# Editing a nanobody against HisIE

The surface this nanobody covers on its target, the histidine biosynthesis bifunctional protein HisIE, runs from the end of a helix across neighboring strands and loops. It offers hydrophobic side chains, charged groups and exposed backbone.

Target sequence: MSHSTDKEHLEEGSKLRLDYSKLKQVGTAQKNVLPVVVQDAVTREVLIMCYANRLALEKSIETRIATFWSTSRNELWVKGATSGDLLRVEEIRVNCEQNSVLYLVTPLGQGACHTKGSDHRSRKSCYYRRIDETGELGFLR

Starting nanobody: QVQLQESGGGLVQPGGSLRLSCAASGSISSFLALGWYRQPPGKQREWVATIVRTGYITYADSVKGRFAISRDNAKNTVYLQMNDLKPEDTAVYYCNAVSEDGASWGQGTQVTVSS

The two are predicted to dock like this:
């Protein structure tokens, strides 16, 4: 985890700072990727959204461990390989136009997010803040 | 590629116990995840239990409280202790190891729980 003030404010702050340029950045990288929504297979909580190309999808199927394509590092990415917070893929669903997929998963560790909650454990979901009626961020719980 | 060989399967009465072993041809300490799957007769292969490199353990609901996965890194062996066996536990049991490069599977060992 970085001690950078900018990263800490982004991940733990209350100021809304959405990056509307993300899809342009992905498209500029010129990788044939599609979005992957990751959902807990039992609670149905949405955990994280990532990207996969054909190789990442094939590895997810082969290994049953959620594998993505890192658009920032331009490489295959096994989610949780370093932290041990792996996600077991129970099922992969496709949308109607086959341009996005849904991984239904069982977490094999603390949680799907690299950030840590106040209990010093990986947060279950990367969606741990909500936009309130004032346009600022409030933490869930 | 690491080779995996399961053993310890057999015929057992309902309520009985078996311990499955999975011997690896190389070190298991570097794998991201080690696990057990099973394929009941006429059904798809289903997940049973996983132990990740950090030691965290997760079970399928159907076996929780009855089965215990463990590993011995010095012996390069993964175990599945199966207690209170039921006819629905009848299946071929497979050992699985996952690295960043892919997955290795054993050949399977038959467990039959008579009813």
């Amino acid at each position: 985890m970085s001690h950078s003030t900018d990263k800490e404010h982004l991940e733990e702050g209350s100021k809304l700072r959405l990056d509307y340029s993300k899809l342009k950045q992905v498209g500029t990288a010129q990788k044939n990727v599609l979005p992957v929504v990751v959902q807990d297979a039992v609670t149905r909580e949405v955990l994280i959204m990532c990207y996969a190309n054909r190789l990442a999808l094939e590895k997810s199927i082969e290994t049953r461990i959620a594998t993505f394509w890192s658009t920032s590092r331009n490489e295959l990415w096994v989610k949780g390989a370093t932290s041990g917070d792996l996600l077991r893929v129970e099922e992969i669903r496709v949308n109607c136009e086959q341009n996005s997929v849904l991984y239904l998963v069982t977490p094999l560790g603390q949680g799907a997010c690299h950030t840590k909650g106040s209990d010093h454990r990986s947060r279950k979901s990367c969606y741990y803040r909500r936009i309130d009626e004032t346009g600022e961020l409030g933490f869930l719980r | 590629q690491v080779q995996l060989q399961e053993s310890g399967g057999g015929l057992v009465q309902p309520g009985g116990s078996l311990r499955l072993s999975c011997a690896a041809s190389g070190s298991i300490s570097s794998f991201l995840a080690l696990g057990w799957y099973r394929q009941p007769p006429g059904k798809q292969r289903e997940w049973v239990a996983t132990i990740v490199r950090t030691g965290y353990i997760t079970y399928a609901d159907s076996v929780k409280g009855r089965f215990a996965i463990s590993r011995d890194n010095a012996k390069n062996t993964v175990y599945l202790q199966m207690n209170d066996l039921k006819p629905e536990d009848t299946a071929v049991y497979y050992c699985n190891a996952v690295s960043e490069d892919g997955a290795s599977w054993g050949q399977g060992t038959q467990v039959t729980v008579s009813s």

All structures and binding effects here come from computation, not experiment. Numbering is sequential along each chain, with no antibody scheme. Each trial edits the incumbent, the best design so far, and is compared with it.

## Trial 1: Val52Met

Would Val52Met, in CDR2, be a gain or a loss for binding?

Prediction: A large loss. The binder's Val52 rests against the target's Leu86 and Leu108, whereas the methionine variant finds no reliable placement. Both residues are hydrophobic, so shape probably matters: a long, flexible chain may fit poorly where a compact, branched one sits.

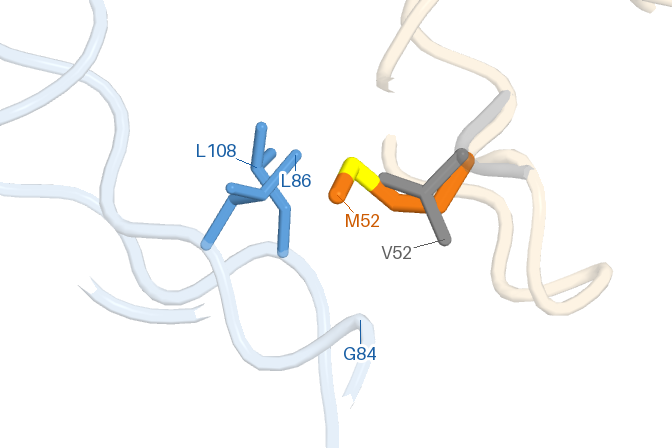
Val52Met overlaid on the earlier pose near target Gly84, Leu86 and Leu108, with the old side chain gray, the new one orange and the target blue. These views use one predicted model apiece and draw its polar contacts as dashes; only those that persist from model to model count as bonds in the text.

## Trial 2: Thr50Ser/Asp101Glu/Ala103Ser

Is binding impaired by Thr50Ser in CDR2 with Asp101Glu/Ala103Ser in CDR3?

Prediction: Yes, impaired. Ser50 still meets the target's Leu108, which the binder's Trp47 now also touches, and Glu101 keeps the backbone hydrogen bond to target Lys59. Ala103 lay against target Thr63, but serine only grazes it and Glu62. That looser fit may contribute, though the edits cannot be separated.

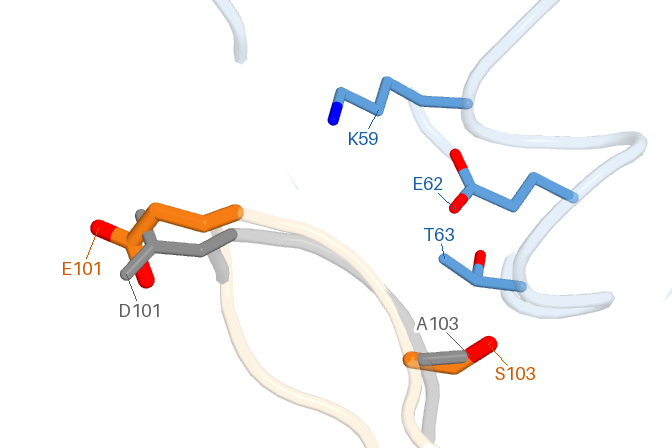
Asp101Glu/Ala103Ser beside target Lys59, Glu62 and Thr63.

## Trial 3: Thr58Asn

Is binding gained or reduced with Thr58Asn, in CDR2?

Prediction: Gained. Threonine simply leans on the target's Leu108. Asparagine keeps that contact and adds a hydrogen bond to the leucine's backbone, plausibly because its amide reaches farther than threonine's hydroxyl. The binder's Val52, Thr54 and Tyr56 also settle against target Gly84. This variant becomes the incumbent.

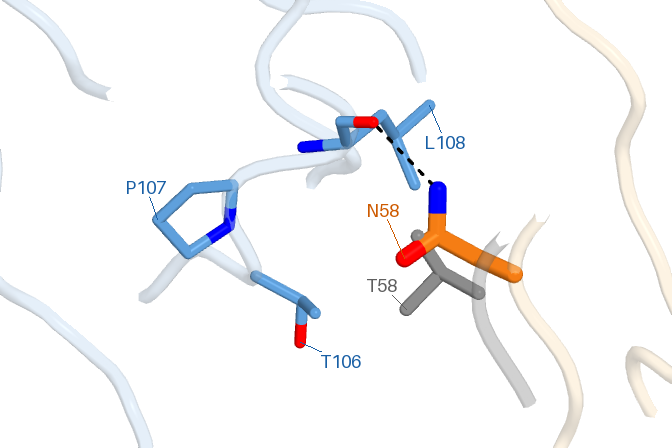
Thr58Asn beside target Thr106, Pro107 and Leu108.

## Trial 4: Tyr56Leu

Would the Tyr56Leu variant bind better or worse than the incumbent?

Prediction: Worse. This CDR2 tyrosine spans the target's Gly84, Leu108, Gly109 and Gln110, while leucine retains only Gly109. The binder's Val52 and Thr54 leave Gly84, and Ala103 loses a backbone hydrogen bond to target Glu62, although Tyr37 gains contact with target Arg64. Leucine seems too short to bridge these loops.

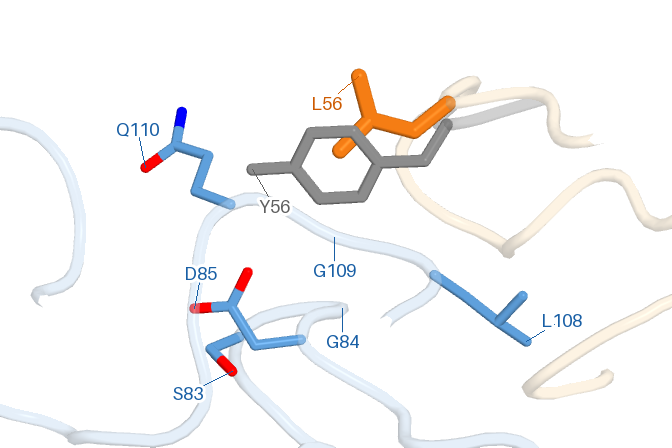
Tyr56Leu beside target Gly84, Leu108, Gly109 and Gln110.

## Trial 5: Ala103Tyr

Would Ala103Tyr, in CDR3, be a gain or a loss?

Prediction: A large loss. Alanine sits against the target's Thr63 while hydrogen-bonding through its backbone to Glu62. With tyrosine, no convincing complex emerges. Such a close approach to the helix probably leaves no room for a ring.

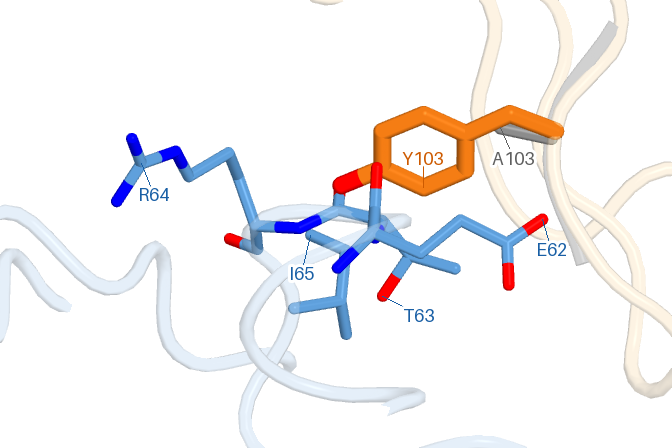
Ala103Tyr overlaid on the earlier pose near target Glu62, Thr63 and Arg64.

## Trial 6: Tyr56His

Is binding impaired by Tyr56His, in CDR2?

Prediction: Yes, impaired. Histidine only skims the target's Leu108, Gly109 and Gln110, which tyrosine covers, and positions 52, 54 and 56 of the binder all lose target Gly84. An aromatic ring is apparently insufficient without tyrosine's reach.

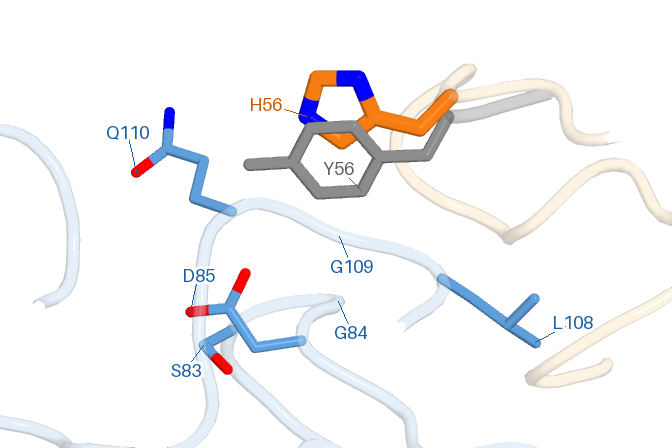
Tyr56His beside target Gly84, Leu108, Gly109 and Gln110.

## Trial 7: Ala103Phe

Is binding gained or reduced with Ala103Phe, in CDR3?

Prediction: Greatly reduced. Alanine's snug fit at the target's Glu62 and Thr63 gives way to an uncertain binding position. Phenylalanine is tyrosine without the hydroxyl, so their shared bulk is the likely problem.

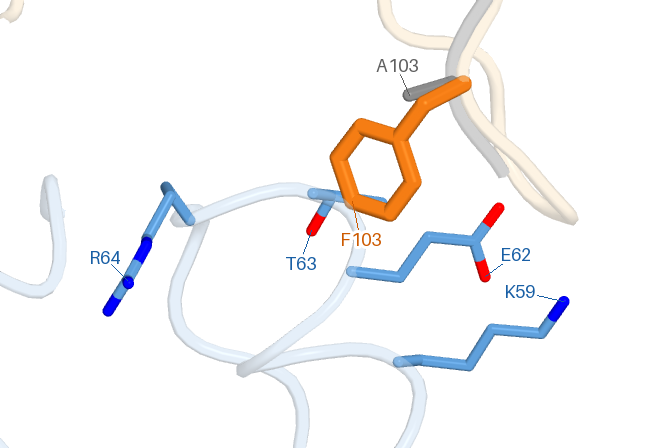
Ala103Phe overlaid on the earlier pose near target Lys59, Glu62, Thr63 and Arg64.

## Trial 8: Leu32Trp/Asn58Leu/Gly102Tyr

Would Leu32Trp/Asn58Leu/Gly102Tyr, spread across all three CDRs, bind better or worse than the incumbent?

Prediction: Far worse, with no dependable pose. In the incumbent, Leu32 touches the target's Val78 and Ala81, Asn58 bonds to its Leu108 backbone, and Gly102 brushes its helix. Leucine's side chain cannot hydrogen-bond, and either new ring could crowd the interface. Any of these might be responsible.

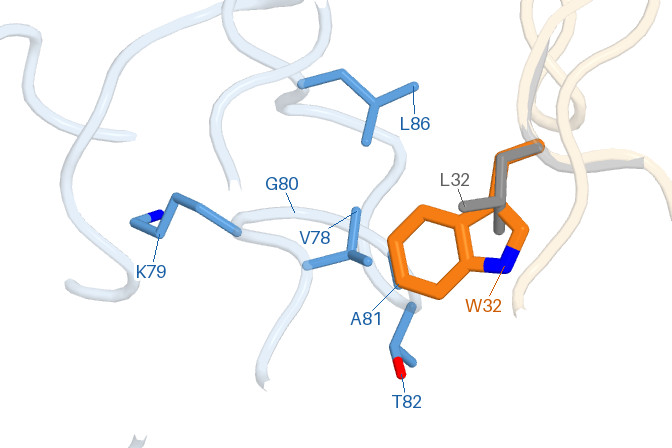
Leu32Trp overlaid on the earlier pose near target Val78, Ala81 and Leu86.

## Trial 9: Val52Pro/Asn58Asp/Gly102Ser

Would Val52Pro/Asn58Asp in CDR2, with Gly102Ser in CDR3, be a gain or a loss?

Prediction: A large loss, leaving the binder's placement unresolved. Proline could distort the backbone where Val52 meets the target's leucines. Aspartate lacks the hydrogen-bond donor that Asn58 can offer target Leu108, and serine adds a side chain near the helix. Their individual effects are unknown.

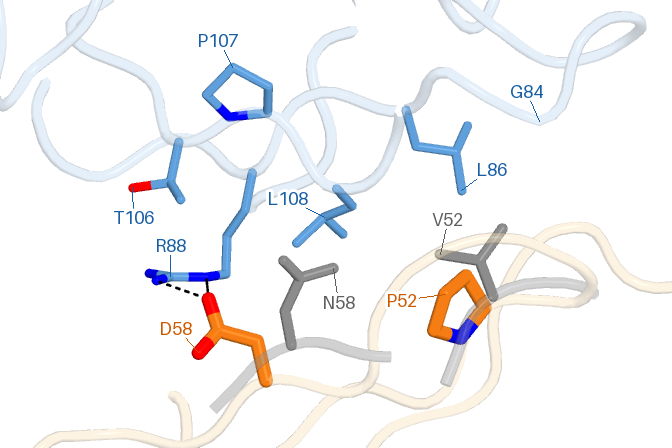
Val52Pro/Asn58Asp beside target Gly84, Leu86, Pro107 and Leu108.

## Trial 10: Tyr56Val

Is binding impaired by Tyr56Val, in CDR2?

Prediction: Yes, severely. Tyrosine's broad contact shrinks to a faint touch on the target's Leu108 and Gly109, and the binder's Val52 and Thr54 again lose target Gly84. Valine is shorter than leucine or histidine and fares worse, supporting the idea that reach matters.

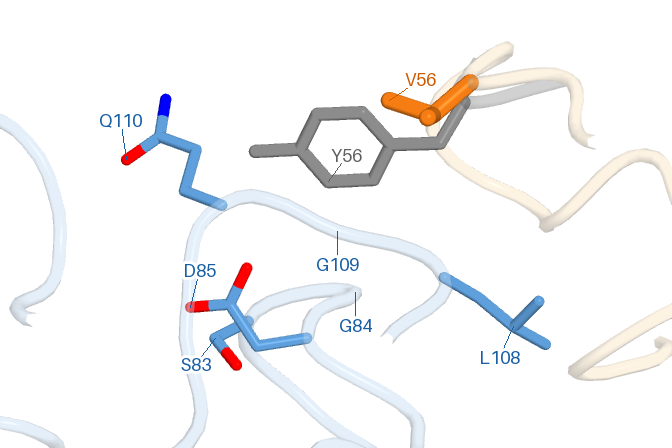
Tyr56Val beside target Gly84, Leu108 and Gly109.

## Trial 11: Tyr56Ser/Asn58Tyr/Ala103Asp

Is binding gained or reduced with Tyr56Ser/Asn58Tyr in CDR2 and Ala103Asp in CDR3?

Prediction: Greatly reduced, and no credible arrangement is found. Serine lacks Tyr56's span, tyrosine replaces the amide that bonds to target Leu108, and aspartate brings negative charge near target Glu62. Each is a plausible cost, but none is isolated.

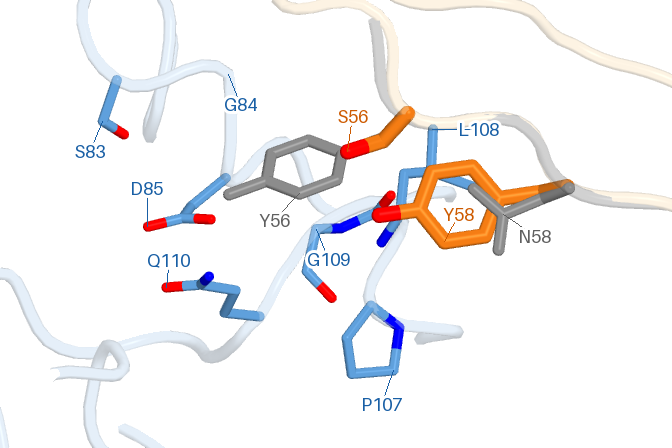
Tyr56Ser/Asn58Tyr overlaid on the earlier pose near target Gly84, Leu108 and Gly109.

## Trial 12: Arg53Leu/Thr54Ser/Asn58Ile

Would the CDR2 variant Arg53Leu/Thr54Ser/Asn58Ile bind better or worse than the incumbent?

Prediction: Far worse, with no settled position on the target. Arg53 and Asn58 hydrogen-bond to the target backbone at Ala81 and Leu108, respectively, and Thr54 touches Gly84. Making both bonding residues hydrophobic may remove CDR2's polar anchors, though a cost from serine cannot be excluded.

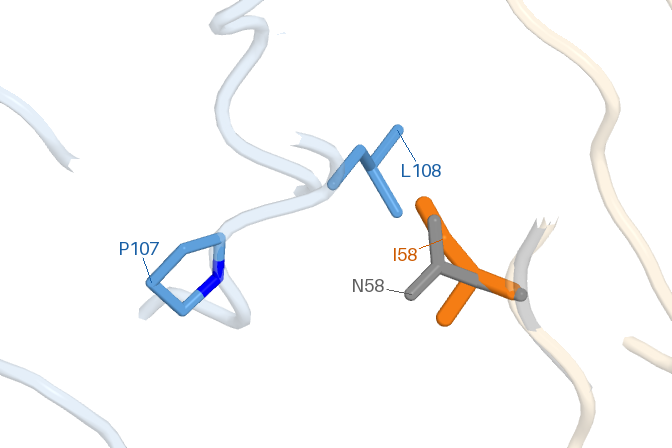
Asn58Ile overlaid on the earlier pose near target Pro107 and Leu108.

## Trial 13: Val52Ile/Tyr56Arg/Asn96His

Would Val52Ile/Tyr56Arg in CDR2, with Asn96His in CDR3, be a gain or a loss?

Prediction: A gain. Ile52 keeps valine's branched shape and its contacts with the target's Gly84, Leu86 and Leu108. Arg56 covers less than tyrosine but hydrogen-bonds to the backbone of target Leu108 and Gly109, despite the nearby positive charge of target Arg121. Asn96 had no consistent partner, whereas His96 bonds to the target's Thr63 backbone and lies against Arg64.

The binder's Tyr37 and Trp105 also meet Arg64, and its Glu100 shifts from target Val78 to Ala81. Thr54's contact with Gly84 fades, and Ala103 loses its bond to Glu62. The new hydrogen bonds may outweigh these costs, but no single edit can be credited. All three carry forward into the new incumbent.

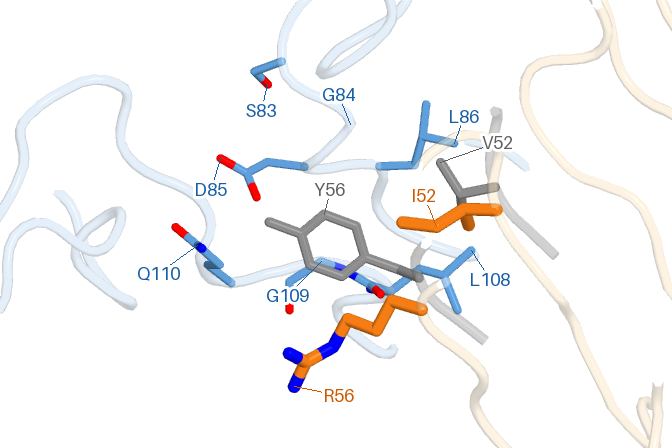
Val52Ile/Tyr56Arg beside target Gly84, Leu86, Leu108 and Gly109.

## Trial 14: Leu32Val

Is binding impaired by Leu32Val, in CDR1?

Prediction: Yes, severely. Leucine now nestles against the target's Ala81 and Leu86, and the valine variant cannot be placed reliably. The shorter side chain may leave this hydrophobic patch unfilled.

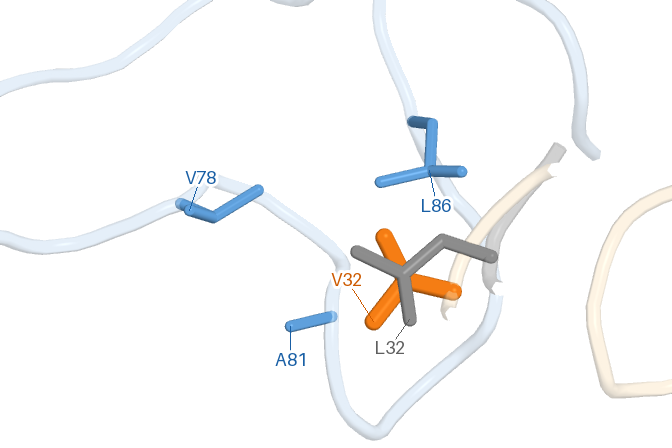
Leu32Val beside target Val78, Ala81 and Leu86.

## Trial 15: Thr54Val

Is binding gained or reduced with Thr54Val, in CDR2?

Prediction: Neither; it is essentially unchanged. Threonine only brushes the target's Ser83 and Gly84, and the similarly shaped valine makes no lasting contact. The hydroxyl appears dispensable at this edge of the interface. The incumbent stays, keeping Thr54.

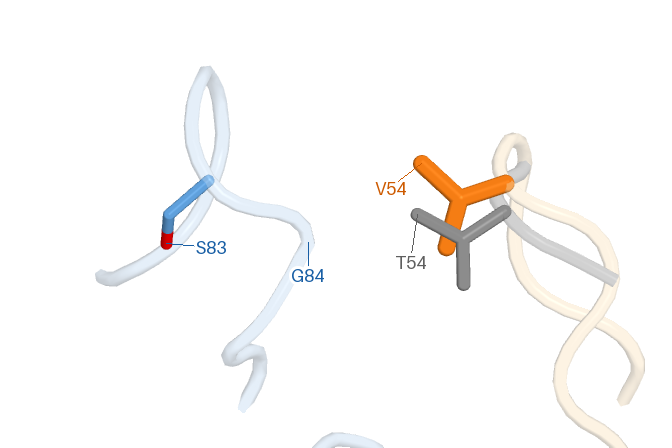
Thr54Val beside target Ser83 and Gly84.

## Trial 16: Ala103Arg

Would the CDR3 variant Ala103Arg bind better or worse than the incumbent?

Prediction: Far worse. Alanine still touches the target's Thr63, while arginine yields no trustworthy pose. Although a positive charge might seem suited to nearby target Glu62, size again appears to dominate.

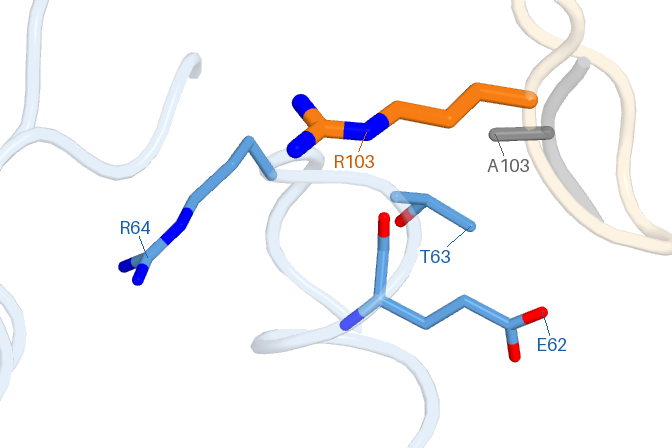
Ala103Arg beside target Glu62, Thr63 and Arg64.

## The resulting design

The best design overall comes from trial 13 and carries Val52Ile/Tyr56Arg/Thr58Asn/Asn96His. It is predicted to bind far better than the starting nanobody, with moderate confidence in the modelled interface.

Final nanobody: QVQLQESGGGLVQPGGSLRLSCAASGSISSFLALGWYRQPPGKQREWVATIIRTGRINYADSVKGRFAISRDNAKNTVYLQMNDLKPEDTAVYYCHAVSEDGASWGQGTQVTVSS

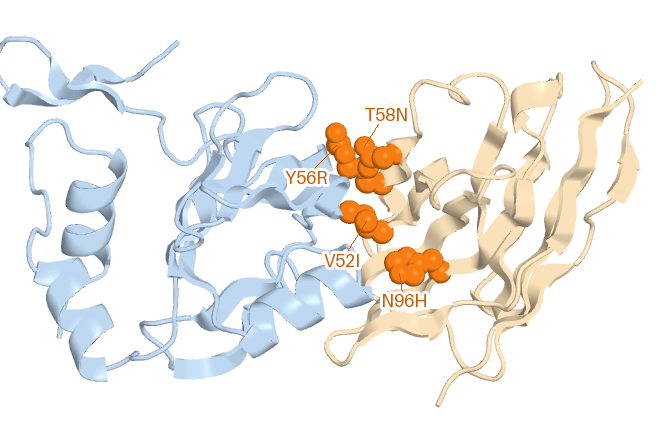
The whole final complex, with the target pale blue, the binder pale orange and side chains that differ from the start as orange spheres.

## What this target wants from a binder

The predictions favor closely fitted hydrophobic residues surrounded by hydrogen bonds to the target's backbone. At the patch formed by target Ala81, Leu86 and Leu108, they favor leucine at binder position 32 and valine or isoleucine at 52.

Around that patch, the binder's Asn58 bonds to Leu108, the only improvement traced to a single edit, and Arg53 bonds to Ala81. Position 56 seems to need a long side chain with a polar tip, such as tyrosine or, in the winning combination, arginine. Position 54 accepts threonine or valine.

Near the target's helix, the predictions favor a small alanine at binder position 103 and, with less certainty, histidine at 96. The binder's Asp101 and Val98 also meet the helix, while framework Tyr37, Trp47 and Trp105 lie against target Arg64 or Arg88.

The predictions argue against bulk at 103, methionine at 52, and shortening 32 or 56. Replacing Asn58 also looks risky, although every such trial includes other edits.